A nanobody against a CRM domain-containing protein from Desulfobulbaceae

Target sequence: MNMTEQAPPSLDLTSGQKKSLRSLGHHLEPVVHVGKEGFSPALLKSMDAALKAHELIKIKLGQNCPVERNAAGPELARMSGAALVQVIGRMILLFRPNPELSQGKRIVV

Starting nanobody sequence: QWQLVESGGGLVQAGGSLRLSCTASGFTVGEVIMGWYRQTAGNEREWVAFIDDDGSTTYADSVEGRFTISRDNAKNTVYLQMNSLKPEDTAVYYCAALDFESGIRKGTTYWGQGTPVTVSS

Modelled complex:
Amino acid sequence: MNMTEQAPPSLDLTSGQKKSLRSLGHHLEPVVHVGKEGFSPALLKSMDAALKAHELIKIKLGQNCPVERNAAGPELARMSGAALVQVIGRMILLFRPNPELSQGKRIVV
Amino acid sequence: QWQLVESGGGLVQAGGSLRLSCTASGFTVGEVIMGWYRQTAGNEREWVAFIDDDGSTTYADSVEGRFTISRDNAKNTVYLQMNSLKPEDTAVYYCAALDFESGIRKGTTYWGQGTPVTVSS
Repeated sequence: MNMTEQAPPSLDLTSGQKKSLRSLGHHLEPVVHVGKEGFSPALLKSMDAALKAHELIKIKLGQNCPVERNAAGPELARMSGAALVQVIGRMILLFRPNPELSQGKRIVV
Repeated sequence: QWQLVESGGGLVQAGGSLRLSCTASGFTVGEVIMGWYRQTAGNEREWVAFIDDDGSTTYADSVEGRFTISRDNAKNTVYLQMNSLKPEDTAVYYCAALDFESGIRKGTTYWGQGTPVTVSS
């Protein structure tokens, strides 16, 4: 199989894989917040750390976030190398697998 | 310790039905996301179905309409009713418990040992 046929902006997830990830993400609490500074280098560092630790994270766009809601999800996914799994209101669900996590902590999609 | 024990696998003819069971100990199945995965030789485990703590269910496209996940909280057991089985459903089926309900829990996945299902043509 030619894996390049499924190259998304950041990650290659099928619709079924996204479906399973949305189910898992339903009850997650946001661990990264985007505030007045928008997409700062500090935010990117926080996102990278959270994705490395958890693979599937929820991001909350704060009331003071200057980035338009419809643009925020795709841009955050692109900047972090994560797949955009879901956007609901101010909540954004991102997935980036980390093979260095122990097998029990890795999410099977 | 959290433990999952699957049962109910076996040999069945194509078009037939089979019900898998997964009994949990050490936790309550209604408080976490429970799921079924399956695995064929030489491939990675593939998601089949989830049942959420609120009872909502979700299915992989390949099994939707044929498989039903359900839960019996009194028996601390999750089931997978498999109807209209196809040879392509042949796999080892694994029960999984996934904890995404707490900000202090890390989403660790707990697995059973698996129960083999063979669907003959």

The site on the target comprised a helical face between Ser15 and His27, the loop from Leu28 to Val31, His54 and Leu56, and the C-terminal stretch from Gln103 to Val109. Residues are numbered sequentially along each chain, not by an antibody scheme. Binding was never measured, and every structure and outcome described here was computed. Each variant was made from the current lead, initially the starting nanobody, and compared with it.

1. The model indicated that Thr109Ala, in CDR3, weakened the interface. Binder Thr109 had formed a backbone-to-backbone hydrogen bond with target Gly104, and the variant could not be placed reliably on the target. Alanine has the same backbone groups, so the branched threonine side chain may have helped hold them in position. The edit was dropped.

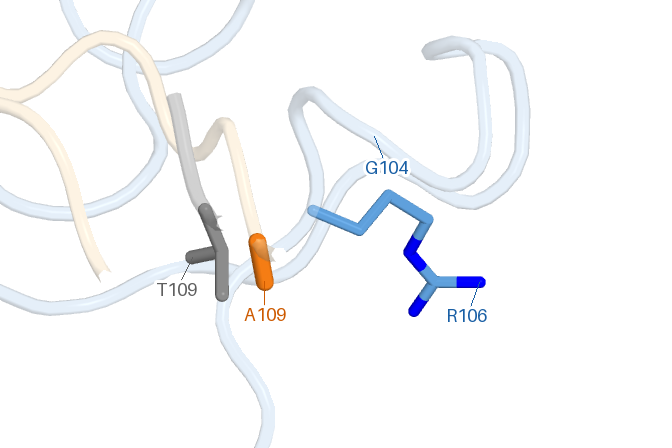
Thr109Ala beside target Gly104 and Arg106, with the old side chain in gray, the new one in orange and target residues in blue. The close-ups each come from a single predicted structure, whose polar contacts are dashed; only those that persist from model to model count as bonds in the text.

2. With Phe50Leu, in CDR2, predicted target engagement fell below that of the current lead. The ring had lain across target Ser20, Ser23 and Leu24, whereas leucine gave no dependable bound arrangement. A smaller, branched side chain probably covered this helical surface less well, and phenylalanine was retained.

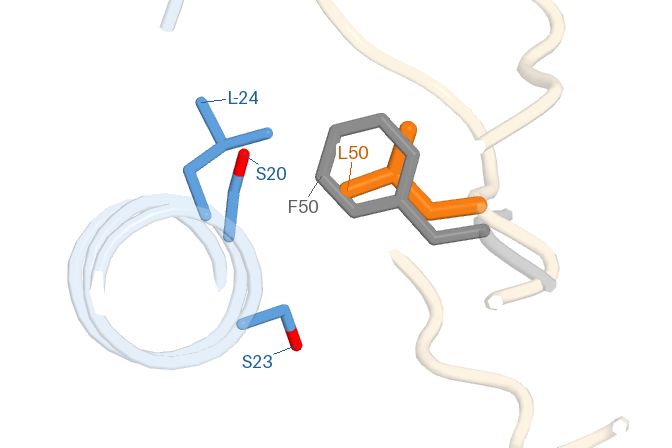
Phe50Leu with target Ser20, Ser23 and Leu24.

3. Ile104Gly, in CDR3, was predicted to give a far better binder, and the variant became the current lead. Isoleucine had made no lasting target contact, but the glycine backbone hydrogen-bonded to that of target Glu29. Binder Glu101 also gained a salt bridge to target Lys105, and binder Arg105 settled against target Val31 and His54. Removing a side chain branched close to the backbone plausibly let CDR3 fit along the target loop.

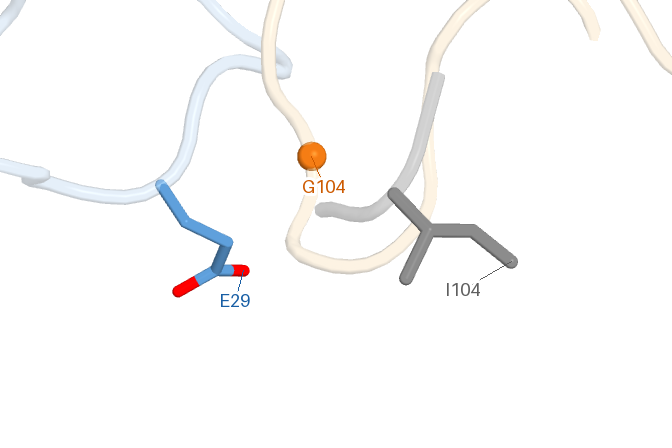
Ile104Gly near target Glu29, with the old binder laid onto the new pose.

4. In this binder, the CDR3 edit Gly107Ile boosted predicted binding and was carried forward. Glycine had only grazed target Gly104 and Lys105, while isoleucine reached target Leu24 and Leu28. Burying these leucines apparently outweighed several costs. Binder Lys106 now lay near the like-charged target Lys105, and binder Ile33, Thr58 and Arg105 lost their respective interactions with target Leu24, Ser23 and His54.

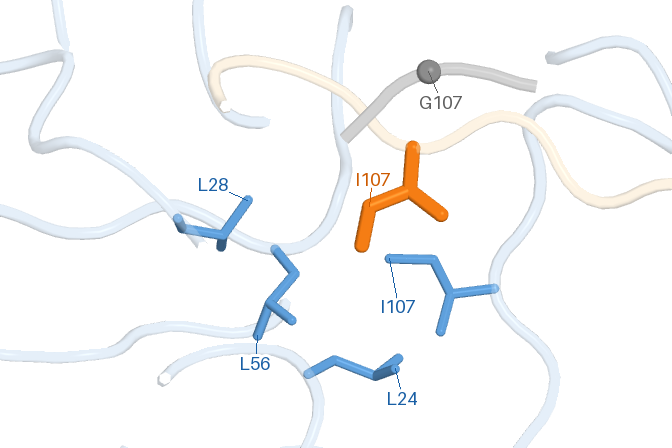
Gly107Ile among target Leu24, Leu28, Leu56 and Ile107.

5. According to the model, Ile33Thr/Thr108Tyr left the interface about as strong as before. In CDR1, threonine scarcely reached target His27, against which isoleucine had rested. In CDR3, tyrosine exchanged a hydrogen bond to target Lys105 for packing against target Gly104 and Lys105. Binder Trp111 met target Gln103, and binder Lys106 no longer sat close to target Lys105. Gains and losses may have cancelled, and neither edit was kept.

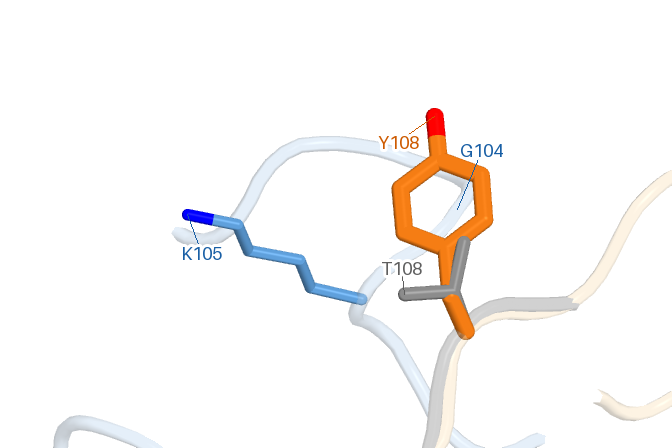
Thr108Tyr with target Gly104 and Lys105.

6. The computed effect of Ile33Leu/Lys106Arg was improved target engagement, and this variant became the current lead. Leucine traded packing against target His27 for light contact with target Ser23, Leu24 and His27. Arginine, like lysine, lay against target His54 and near the positive charge of target Lys105. Binder Thr58 left target Lys19 and regained its hydrogen bond to target Ser23, while binder Asp61 gained one to target Ser15. These bonds may have helped, but neither edit could be credited alone.

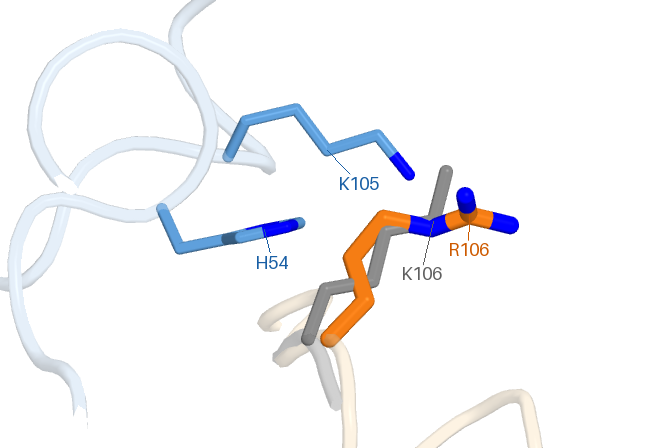
Lys106Arg with target His54 and Lys105.

7. Gly104Ile was expected to make a far poorer binder than the current lead. The restored isoleucine touched target Glu29 but lacked the backbone hydrogen bond to it, and binder Asp52 lost its packing against target His27. Side-chain contact appeared to be a poor substitute for backbone pairing, so glycine stayed.

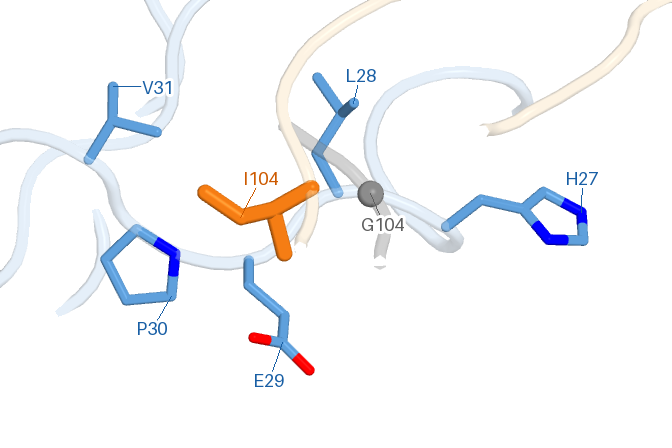
Gly104Ile beside target residues His27 to Val31.

8. Leu33Ile/Ile107Val reduced predicted binding and was set aside. Binder Ile33 made firmer contact with target Leu24 and His27, and binder Thr58 returned to target Lys19. Valine, however, lost target Leu24 and Leu28 and merely brushed target Gly104 and Lys105, as glycine had. This resemblance suggested that valine was too short for the leucine patch, although the edit was not tested alone.

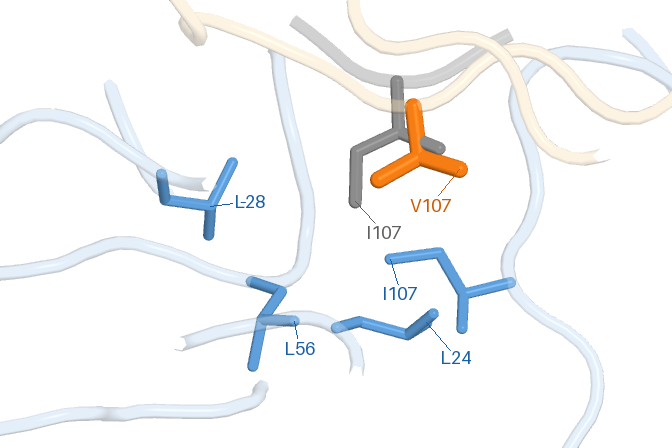
Ile107Val among target Leu24, Leu28, Leu56 and Ile107.

9. In the model, Tyr59Gln/Glu101Gln greatly weakened the interface, and the current lead stood. Binder residue 59, in CDR2, kept its backbone hydrogen bond to target Lys19. Neutral Gln101 lost the salt bridge to target Lys105, and the hydrogen bonds from binder Thr108 to target Lys105 and from binder Thr109 to target Gly104 also disappeared. The missing charge was the likelier cause, since it may have steadied this whole polar network.

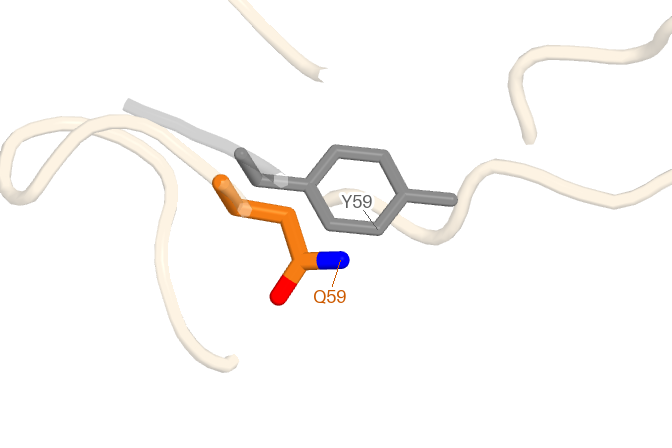
Tyr59Gln, with no target residue close enough to be drawn.

10. Under Phe50Asn/Asp52Glu, both in CDR2, computed target engagement declined. Asparagine offered a hydrogen bond to target Ser23 in place of the ring's broad contact, and glutamate still bonded to target His27 but no longer lay against it. Binder Trp47 lost contact with target Lys19, while binder Thr58 gained it and gave up its bond to target Ser23. Polar contact seemingly could not replace the lost packing, and both edits were dropped.

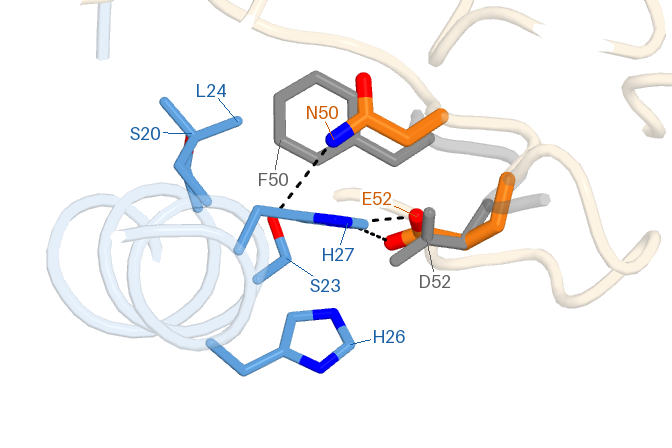
Phe50Asn/Asp52Glu with target Ser20, Ser23, Leu24, His26 and His27.

11. Leu33Asp was predicted to be a far poorer binder and was not retained. Leucine had only skimmed target Ser23, Leu24 and His27, yet aspartate left no reliably modelled complex. A carboxylate beside target Leu24 would probably have shed water without adequate compensation, which would explain such sensitivity at a lightly engaged position.

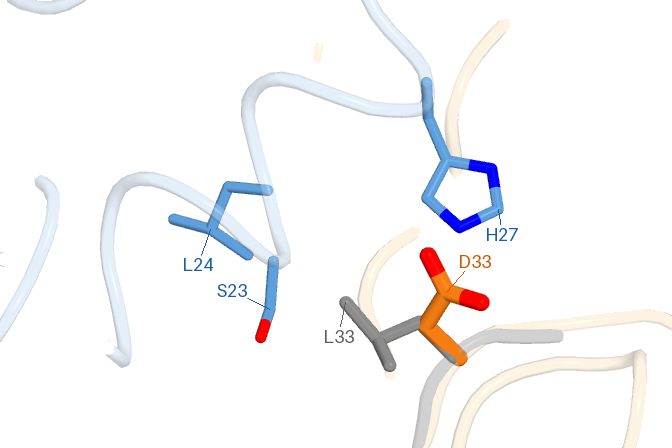
Leu33Asp laid onto the earlier design's pose, with target Ser23, Leu24 and His27.

12. In this binder, Thr108Lys sharply reduced predicted binding. Threonine had hydrogen-bonded to target Lys105, and with lysine the model found no convincing placement. Repulsion between the two lysines was a likelier reason than size, because bulky tyrosine had been tolerated here in variant 5. Threonine remained.

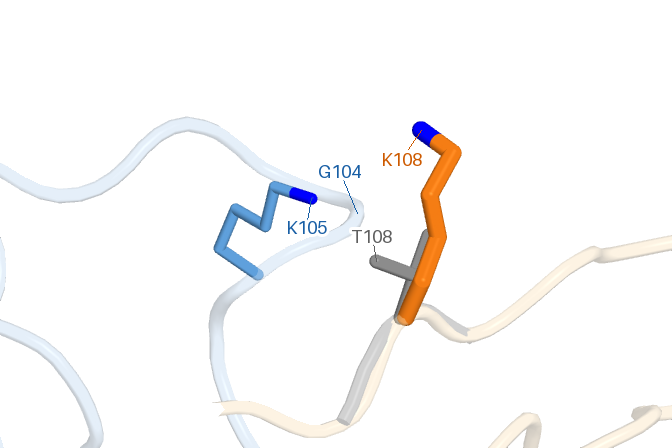
Thr108Lys laid onto the earlier design's pose, with target Gly104 and Lys105.

13. The model indicated that Arg105Tyr left the strength of the interface essentially intact. Tyrosine preserved arginine's contact with target Val31 and also reached target His54, with no evident benefit. The position seemed to need packing surface more than positive charge. The current lead was unchanged.

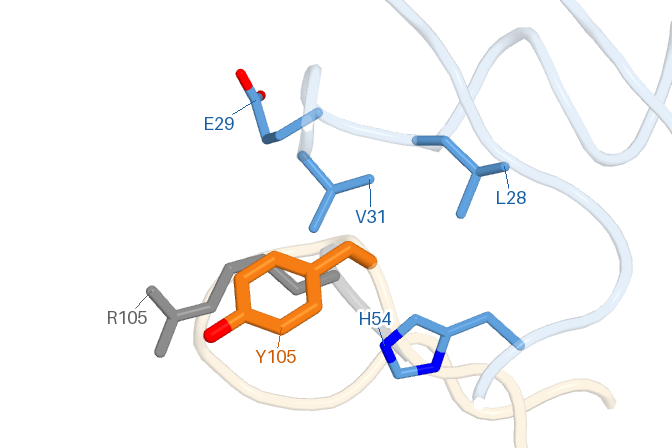
Arg105Tyr with target Leu28, Glu29, Val31 and His54.

14. With Leu98His/Arg106Gln, both in CDR3, predicted target engagement improved, and the pair was carried forward. Histidine rested against target Leu24 as leucine had. Glutamine kept the contact with target His54 and now packed against and hydrogen-bonded to target Lys105, although binder Thr58 lost its bond to target Ser23. Replacing a repelling charge with a hydrogen-bond acceptor was a plausible source of the gain, but the edits were not separated.

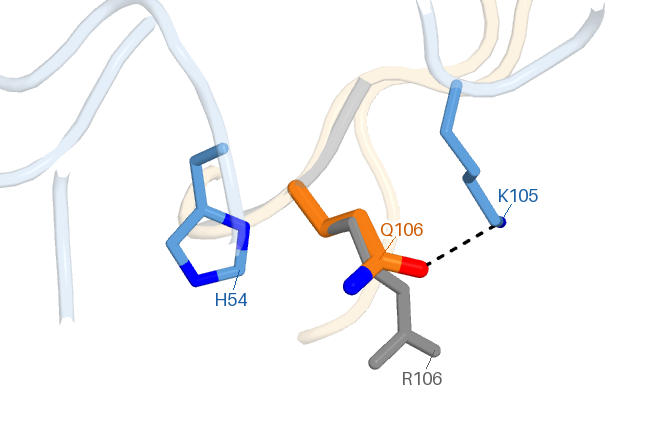
Arg106Gln with target His54 and Lys105.

15. Arg105Val was expected to bind on a par with the current lead and was not adopted. Valine maintained the contact with target Val31 and added one with target Glu29. As with tyrosine, a modest nonpolar surface appeared sufficient.

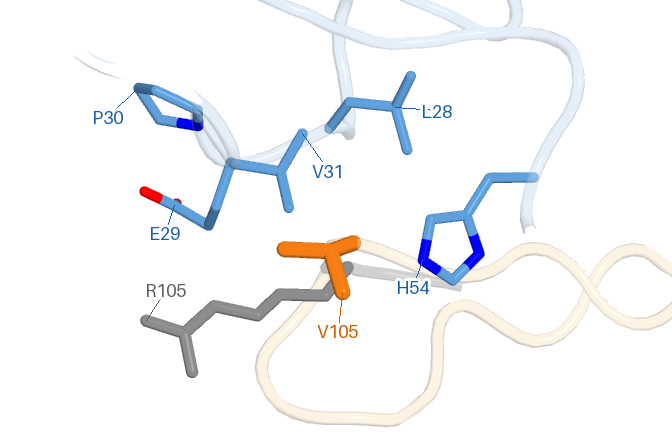
Arg105Val with target Leu28, Glu29, Pro30, Val31 and His54.

16. His98Arg/Arg105Asn greatly reduced modelled binding and was discarded. The new residues kept their respective contacts with target Leu24 and Val31. Binder Arg98 and Tyr37 gained hydrogen bonds to the backbone of target Val108, and binder Asn105 to that of target Glu29. However, backbone pairing vanished between binder Gly104 and target Glu29 and between binder Trp47 and target Val109, and binder Arg45 parted from target Val108. The new side-chain bonds may have displaced more valuable backbone ones, though neither edit could be blamed alone.

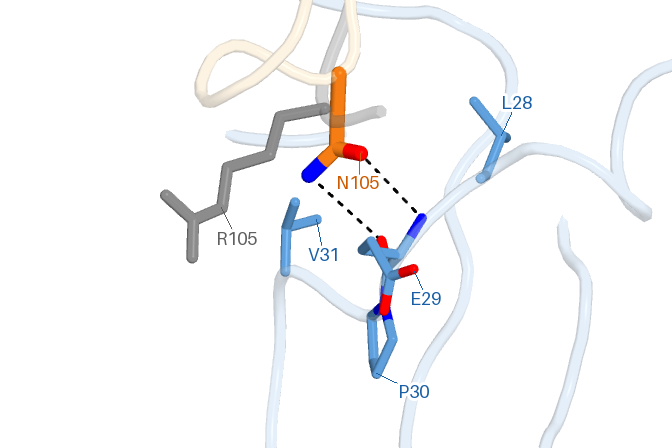
Arg105Asn beside target residues Leu28 to Val31.

17. According to the model, Ile107Asp severely weakened the interface. Isoleucine had covered target Leu24 and Leu28, and the aspartate variant had no trustworthy bound structure. Placing a charge against these leucines was presumably costly, in addition to the loss of hydrophobic contact. Isoleucine was kept.

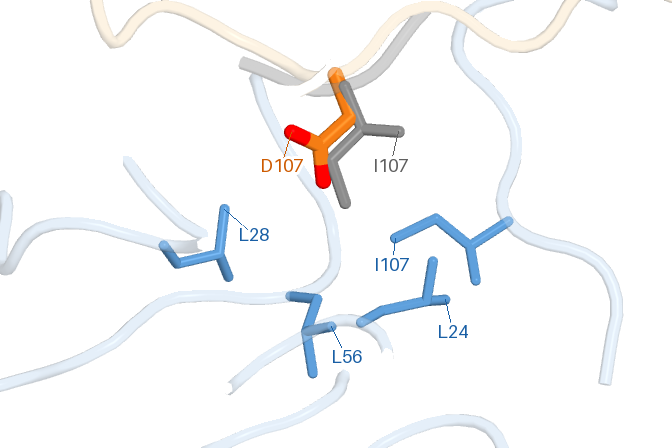
Ile107Asp laid onto the earlier design's pose, with target Leu24, Leu28, Leu56 and Ile107.

18. The predicted effect of Leu33Pro/Phe50Tyr was a large fall in target engagement, and the current lead stood. Binder Leu33 had by now settled against target Leu24, whereas proline met target His27 instead. Tyrosine covered target Ser20, Ser23 and Leu24 just as phenylalanine had. These contacts did not explain so large a loss. Proline may have distorted CDR1, or the added hydroxyl may have been poorly accommodated.

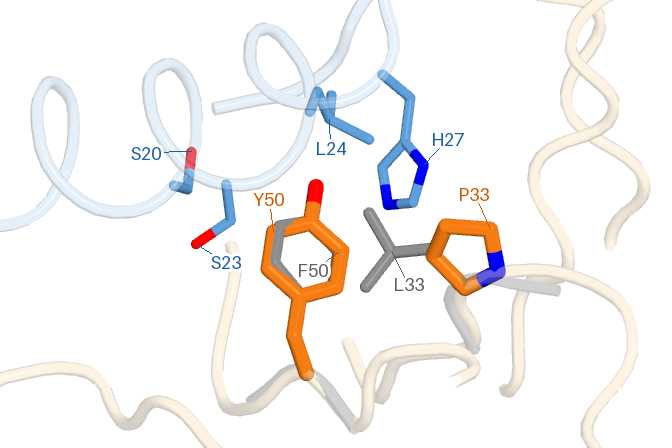
Leu33Pro/Phe50Tyr with target Ser20, Ser23, Leu24 and His27.

19. Tyr59Pro/Gly104Arg was predicted to bind about as well as the current lead and did not replace it. Proline preserved the backbone hydrogen bond to target Lys19. Arginine kept the backbone pairing with target Glu29, added a salt bridge to it, bonded to the backbone of target His27 and lay against both residues. Binder Thr58 gained contact with target Lys19, while binder Asp61 lost its bond to target Ser15. Binder position 104 thus seemed able to carry a large side chain, provided the backbone pairing survived.

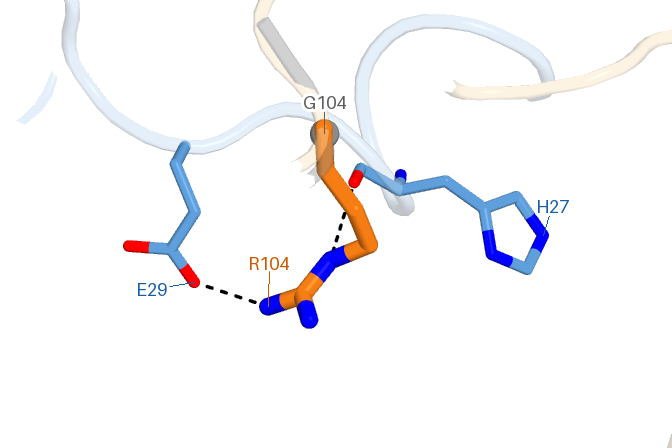
Gly104Arg with target His27 and Glu29.

The best design overall was variant 14, which differed from the start by Ile33Leu/Leu98His/Ile104Gly/Lys106Gln/Gly107Ile. It was predicted to bind far better than the starting nanobody, and its interface was modelled with confidence.

Final nanobody sequence: QWQLVESGGGLVQAGGSLRLSCTASGFTVGEVLMGWYRQTAGNEREWVAFIDDDGSTTYADSVEGRFTISRDNAKNTVYLQMNSLKPEDTAVYYCAAHDFESGGRQITTYWGQGTPVTVSS

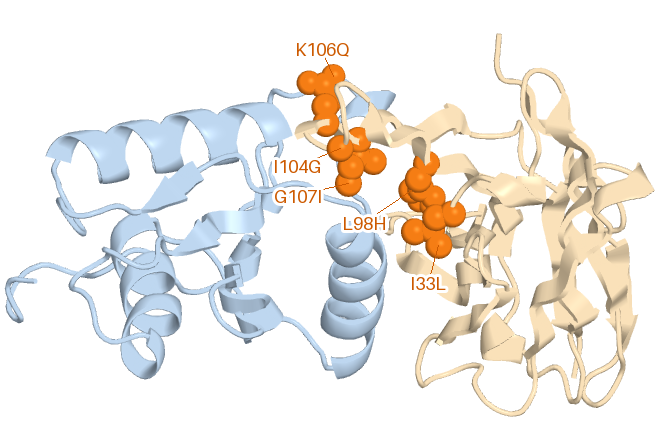
The whole final complex, with the target in pale blue, the binder in pale orange and side chains that differ from the start as orange spheres.

The predictions favored a binder that covered target Leu24 and Leu28 with nonpolar surface. Binder Phe50 lay along the helix and Ile107 spanned both leucines, with binder Leu33, His98 and Phe100 around them. Smaller or more polar replacements at binder positions 50 and 107 fared worse, alone or in pairs, as did aspartate at 33. Around this core, binder Asp52 bonded to target His27, and the framework residues Asp61 and Glu64 formed salt bridges with target Lys19, although these acids were never tested singly.

The favored designs also paired the binder backbone at positions 104, 109 and 47 with target Glu29, Gly104 and Val109, respectively. Glycine suited binder position 104, arginine was tolerated there in a paired edit, and threonine was preferred to alanine at 109. Binder position 105 accepted arginine, tyrosine or valine. Near target Lys105, the predictions favored acidic or neutral polar partners, namely binder Glu101, Gln106 and Thr108. They argued against added positive charge beside that lysine, acids against the leucine patch, and side chains that cost a backbone pairing, such as isoleucine at binder position 104.